# A helical minibinder for a Niabella GIY-YIG nuclease family protein

The starting design is a 66-residue minibinder that lays two helices against a mostly helical patch of its target, a GIY-YIG nuclease family protein from Niabella (possibly a single domain of it).

Target sequence: MMHYVYILFSQVTQRYYVGESAFPENRLAEHNTAKYAAASTRVAGDWVIRKLIQCKSRADALKIERYIKSMKSRKFIEQLINDPVFFANFKIIVKQRFDIEISG

Starting design: QQKQQEQEELEAELKEAQKMKPELQQLFDRELDNGGGDDVLPKMMIEMMDLTDVIQDLKEELEEQQ

This is the structural model for those sequences.
Amino acid sequence: MMHYVYILFSQVTQRYYVGESAFPENRLAEHNTAKYAAASTRVAGDWVIRKLIQCKSRADALKIERYIKSMKSRKFIEQLINDPVFFANFKIIVKQRFDIEISG
Amino acid sequence: QQKQQEQEELEAELKEAQKMKPELQQLFDRELDNGGGDDVLPKMMIEMMDLTDVIQDLKEELEEQQ
Repeated sequence: MMHYVYILFSQVTQRYYVGESAFPENRLAEHNTAKYAAASTRVAGDWVIRKLIQCKSRADALKIERYIKSMKSRKFIEQLINDPVFFANFKIIVKQRFDIEISG
Repeated sequence: QQKQQEQEELEAELKEAQKMKPELQQLFDRELDNGGGDDVLPKMMIEMMDLTDVIQDLKEELEEQQ
């Protein structure tokens, strides 16, 4: 069963959020309905998906999510979203170093 | 004792790794702003991801000693 790492953006708060789910659109709806959303996303109801990264398993998605979160870099996130060459290099690195296949 | 010394060593390693991470992150952000030199940016990404794994492994090992 495929899993996704998703990157959300809120125009109101100007913040990104990174998460994982097998059903990213369902998870997006949950984030926008504050009661169920993670504590860090409850401050906004206007989240939109900016990037979906497909992984082969939940274990891989959890690792990719952790790596992206650990960069704590808005610019890194924006490069993943907006720069196809940067994303292609990211794919090569995670495959070569960690044997994780991703697409997006 | 042996177990307490091992726990203290793990805690010191975790503290050092957690100190190193923001320093490496600052260098990484600066390199991103410079457009990323040939091999420098990929090596820094690997170092950041490796350090992330080290920190996670140390946290899990300390939890197992609880």

All structures here are predicted, and each effect on binding is a computed judgment of the interface, with nothing measured.

On binder helix 1, F28 and L32 lie against target F76 and its neighbours, K21, Q25 and D29 follow the target stretch from S70 to S73, and D33 forms a salt bridge with target K75. On helix 2, L41, M45, I46, M48 and M49 cover a hydrophobic surface that includes target M71, F86, F90 and I93. Further along, binder D50 and D53 pair with target R97 and R66, respectively. Each variant is made from the best design so far, called the baseline, and compared with it.

1. The Q25A variant is predicted to be about as good a binder as the baseline. Binder Q25 rests on target M71 and K72 and hydrogen-bonds to their backbone, whereas alanine only grazes M71. The salt bridge from binder D53 to target R66 also disappears, so these interactions seem dispensable here. The starting design remains the baseline.

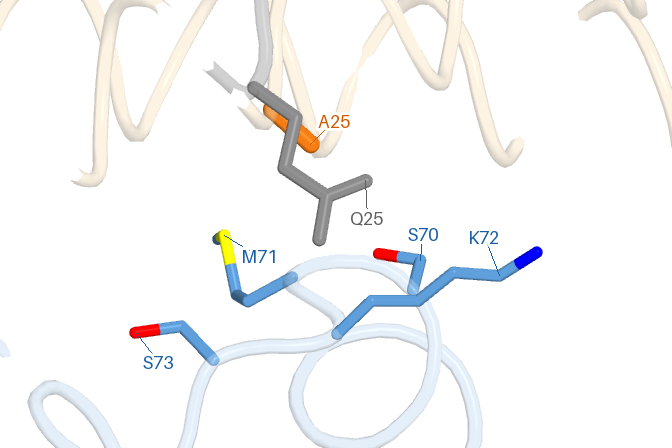
Q25A beside target S70, M71, K72 and S73, with the old side chain gray, the new one orange and target residues blue. Here and below, any dashes link polar atoms that lie close in one sampled model; a bond that most other predictions lack is treated as absent in the text.

2. It would seem that D53S leaves predicted affinity much lower. On helix 2, the aspartate pairs with target R66 and both touches and hydrogen-bonds to target Y67. The variant cannot be placed reliably on the target, but serine, being shorter and uncharged, probably cannot maintain this polar network.

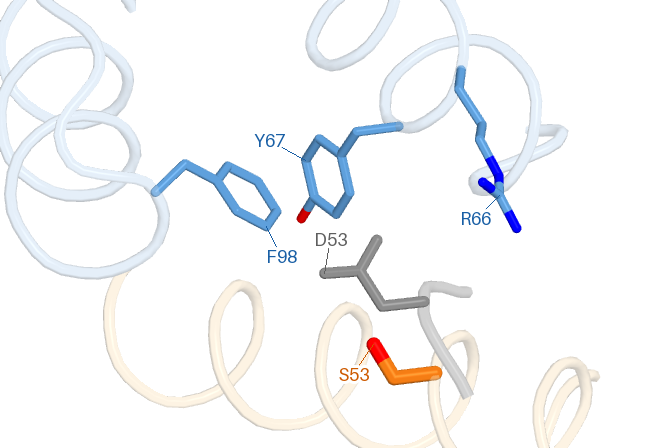
D53S with target R66, Y67 and F98.

3. Next is D38H, under which computed binding roughly holds. Neither aspartate nor histidine makes a lasting target contact from this helix 2 position, which may explain the indifference. Elsewhere, binder Q25 stops leaning on target M71. The substitution is not adopted.

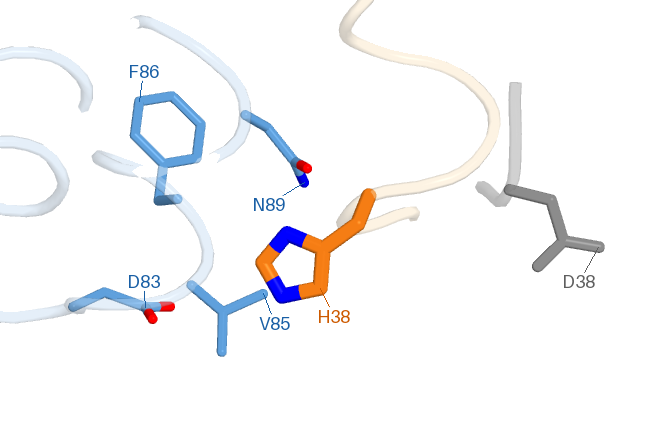
D38H near target D83, V85, F86 and N89, with the old binder superimposed on the new pose.

4. The predicted affinity conferred by I46N with T52V trails that of the baseline. On helix 2, I46 lies against target I93 and R97, while T52 touches target R66, Y67 and S70 and hydrogen-bonds to the serine. Asparagine makes a hydrophobic contact polar, and valine removes a hydroxyl. Either could be responsible, and the variant's structure is too uncertain to tell.

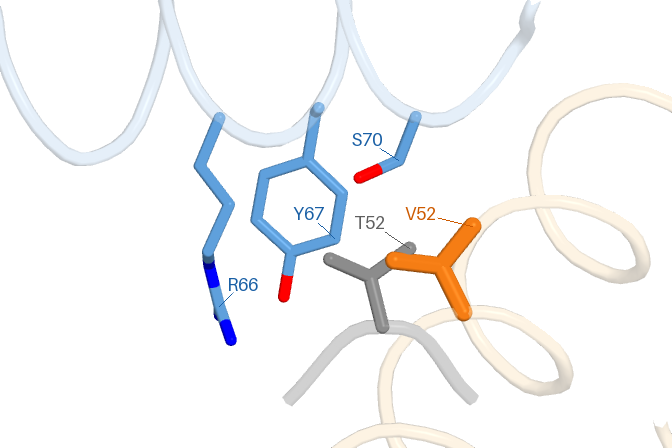
T52V with target R66, Y67 and S70.

5. The variant combining I46N and Q56H is modelled as a worse binder than the baseline. Besides the isoleucine, it replaces a helix 2 glutamine that rests on target R66, and no dependable binding mode emerges. Sharing I46N with the previous variant casts suspicion on that substitution, although neither variant isolates it.

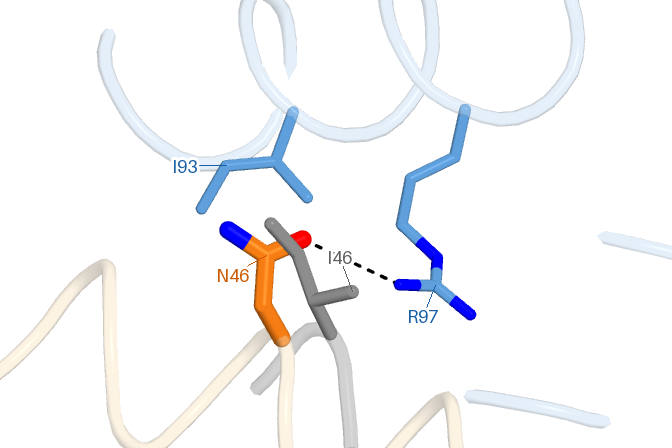
I46N with target I93 and R97.

6. Together, K21T and I46W appear to leave computed affinity lower. K21, on binder helix 1, reaches target S70, and threonine is much shorter. Tryptophan introduces a large ring system where isoleucine meets target I93 and R97. The new contacts are unresolved, so lost reach and crowding are both possible causes.

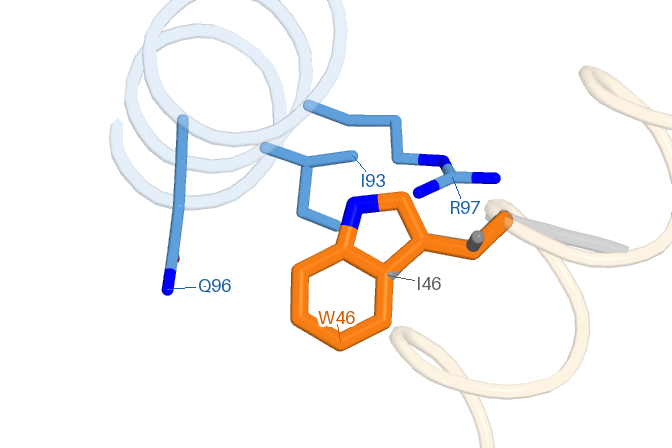
I46W near target I93, Q96 and R97, with the variant overlaid on the baseline pose.

7. For I46W alone, predicted binding worsens sharply. The complex is again uncertain, but this time one substitution is responsible, plausibly because the indole is too bulky for the space beside target I93 and R97. The contacts do not explain why the loss is milder when K21T is also present.

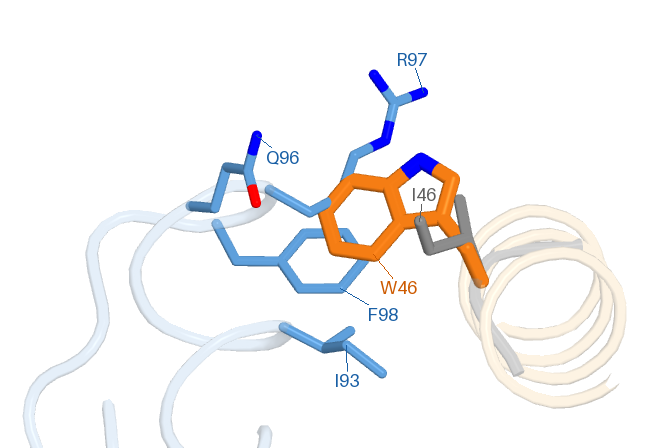
I46W overlaid on the baseline pose, with target I93, Q96, R97 and F98.

8. The affinity expected from M49Q falls far below that of the baseline. M49, on binder helix 2, nestles among target Y67, M71, F90, I93, V94 and F98. Glutamine is similar in length, but its amide needs hydrogen-bond partners that this oily pocket is unlikely to supply. The variant finds no convincing position on the target.

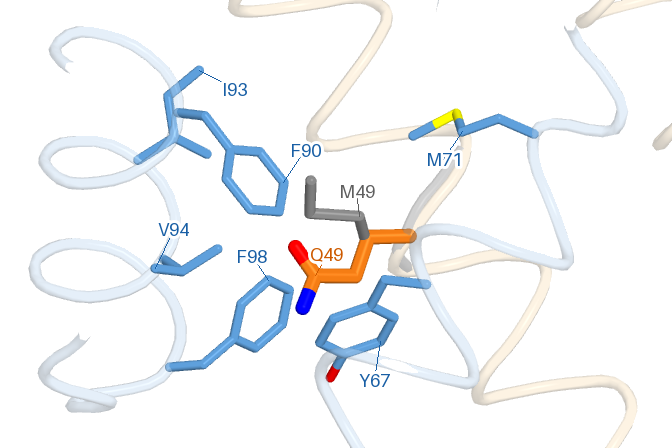
M49Q overlaid on the baseline pose, among target Y67, M71, F90, I93, V94 and F98.

9. The M45R variant is predicted to be a far worse binder than the baseline. One helical turn from M49, binder M45 sits against target F76, F86 and I93. Arginine's contacts cannot be established, but burying a charge among these side chains would probably carry a heavy desolvation cost.

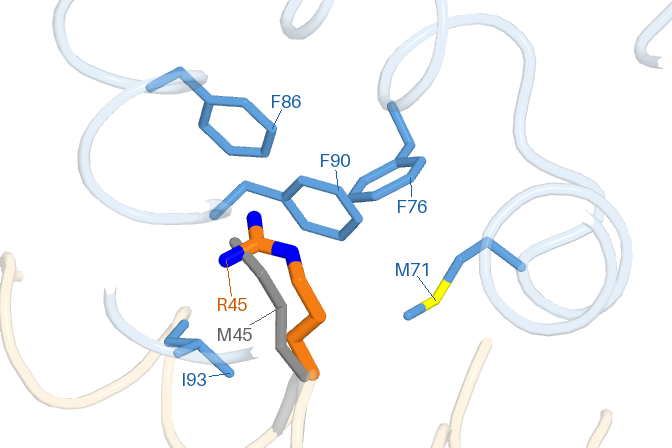
M45R overlaid on the baseline pose, among target M71, F76, F86, F90 and I93.

10. It would seem that Q25W with M45L leaves modelled affinity much lower. Tryptophan replaces the amide that bonds to the backbone of target M71 and K72, and branched leucine replaces the flexible methionine beside target F76, F86 and I93. Either shape might fit poorly. The pose is doubtful, and the two effects cannot be separated.

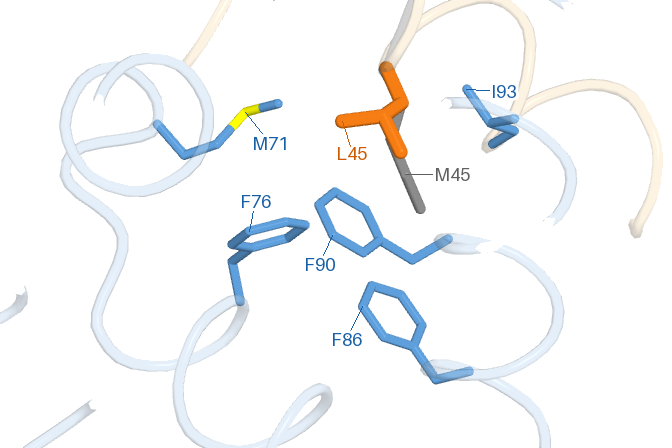
M45L overlaid on the baseline pose, with target M71, F76, F86, F90 and I93.

11. With K21Q and L32F, both on helix 1, predicted binding stays about level. Glutamine only brushes target S70. Where leucine touches target K75, F76 and F86, phenylalanine meets K75 and Q79, and binder D53 loses its salt bridge to target R66. Position 32 apparently tolerates a change of partners, but the pair is not carried forward.

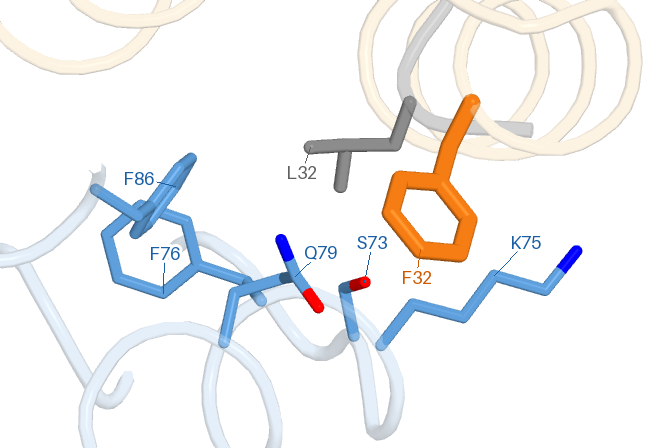
L32F with target K75, F76, Q79 and F86.

12. The computed affinity conferred by D33M with I46L trails the baseline's by a wide margin. Methionine cannot reproduce the salt bridge from binder D33 to target K75, and leucine shifts the branch point of the side chain facing target I93 and R97. Lost charge, altered shape or both may matter, as there is no trustworthy arrangement to inspect.

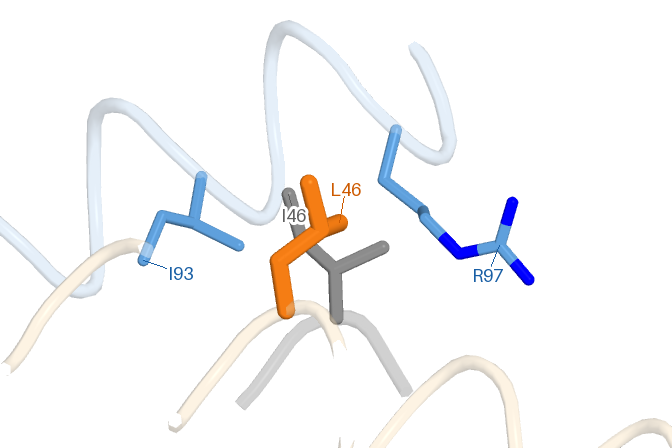
I46L with target I93 and R97.

13. The variant carrying K21N and F28E is expected to bind far more weakly than the baseline. Asparagine shortens the side chain that reaches target S70, while glutamate puts a charge where a helix 1 aromatic ring lies on target M71 and F76. Chemistry makes F28E the likelier cause, though it is not tested alone and the binder's placement is unclear.

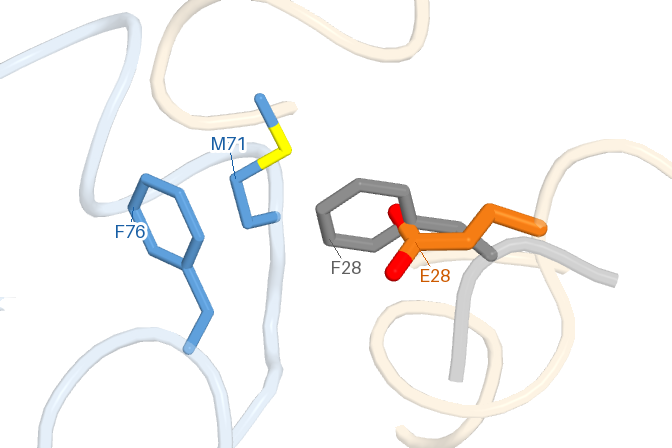
F28E overlaid on the baseline pose, beside target M71 and F76.

14. F28Y appears to leave predicted affinity lower. Tyrosine retains the ring that faces target M71 and F76, adding only a hydroxyl, yet the complex is no longer well defined. Taken with the glutamate variant, this suggests that the site disfavors polar groups.

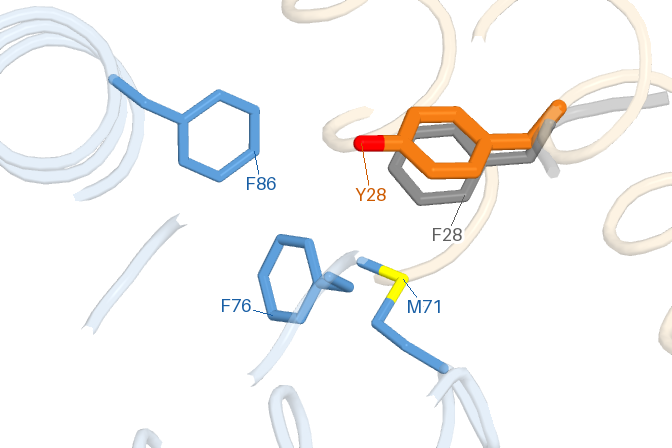
F28Y overlaid on the baseline pose, beside target M71, F76 and F86.

15. Next is L32V, under which computed binding improves greatly. Valine keeps contact with target K75 and trades F76 and F86 for Q79. Binder F28 now reaches target F86, binder D29 meets target K75, and binder P42 meets target N89. Meanwhile binder Q25 lets go of target K72, and binder K21 no longer lies against target S70, though it hydrogen-bonds to that residue's backbone. Phenylalanine at position 32 has the same partners as valine, so the benefit may come from a smaller side chain letting its neighbours settle. This variant becomes the baseline.

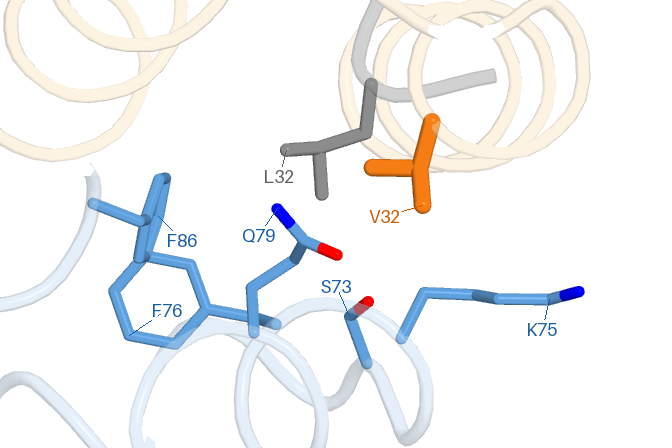
L32V with target K75, F76, Q79 and F86.

16. The predicted affinity conferred by K21T trails that of the new baseline. Lysine hydrogen-bonds to the backbone of target S70, which threonine scarcely reaches. Binder Q25 recovers its contact and backbone hydrogen bond with target K72, but this apparently does not compensate.

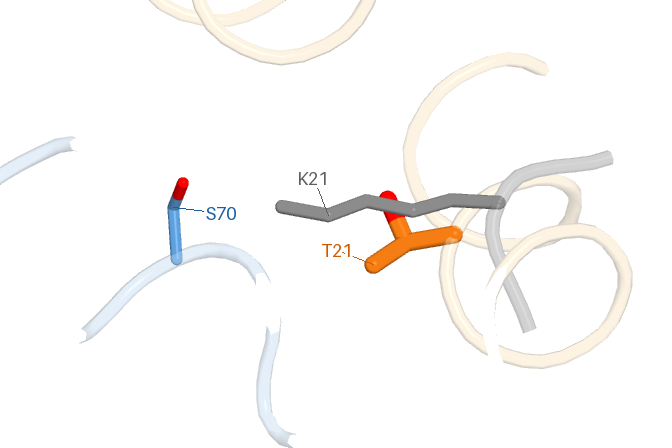
K21T beside target S70.

17. The variant with K21R and D33T is modelled as a worse binder than the baseline. Arginine preserves the backbone bond to target S70 and adds contact with target M71, while threonine gives up the salt bridge to target K75 and hardly touches it. Binder Q25 gains contact with target S73 but loses its bond to the backbone of target M71. The missing charge pair is a plausible cause, although it is not isolated.

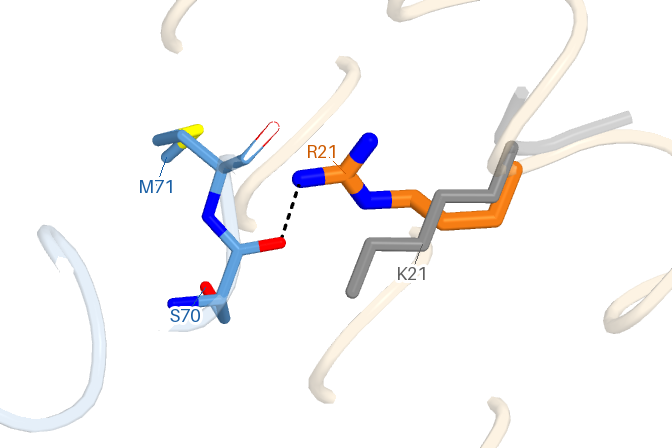
K21R with target S70 and M71.

18. It would seem that D38H with P42A, both on helix 2, leaves predicted affinity higher. Where aspartate only skims target V85 and N89, histidine hydrogen-bonds to target D83 and lies against D83, V85 and F86. Alanine keeps proline's contact with target N89. Binder K21 again rests on target S70, and binder D53 regains its salt bridge to target R66. D38H alone makes little difference in the starting design, so its new contacts may depend on L32V, on the helix relaxing without proline, or on both. The two substitutions are kept.

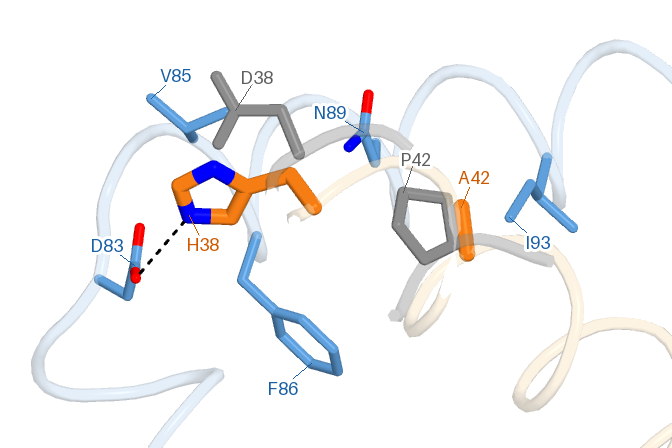
D38H and P42A with target D83, V85, F86, N89 and I93.

The best design overall carries L32V, D38H and P42A. Its interface is modelled with confidence, and it is predicted to bind far better than the starting design.

Final design: QQKQQEQEELEAELKEAQKMKPELQQLFDREVDNGGGHDVLAKMMIEMMDLTDVIQDLKEELEEQQ

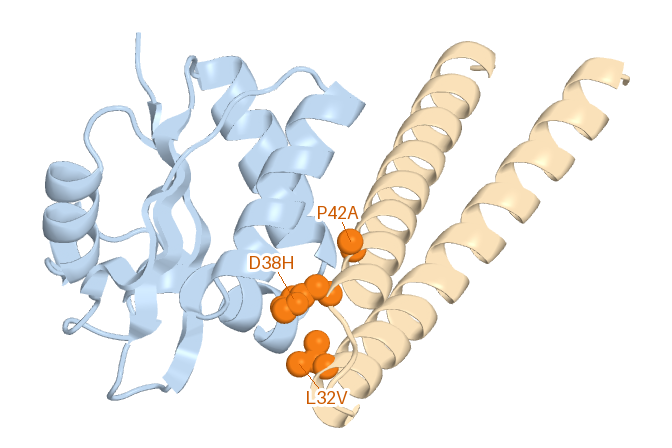
The whole final complex, with the target pale blue, the binder pale orange and the side chains changed by L32V, D38H and P42A as orange spheres.

For this target, the predictions favor a closely fitted nonpolar core: binder F28, M45 and M49 against the surface formed by target M71, F76, F86, F90 and I93, with binder I46 alongside. Charge at position 45, an amide at 49, a hydroxyl on the ring at 28 and a bulky aromatic at 46 are each disfavored. Even leucine at 45 or 46 deserves caution, although that evidence comes only from paired substitutions.

Around the core, the predictions favor aspartates at binder positions 33, 50 and 53 facing the target's basic K75, R97 and R66. The evidence is clearest for D53, which also hydrogen-bonds to target Y67. They also favor a long hydrogen-bond donor at binder position 21, a compact valine at 32 and, in that setting, histidine at 38 together with alanine at 42, which extends the interface to target D83.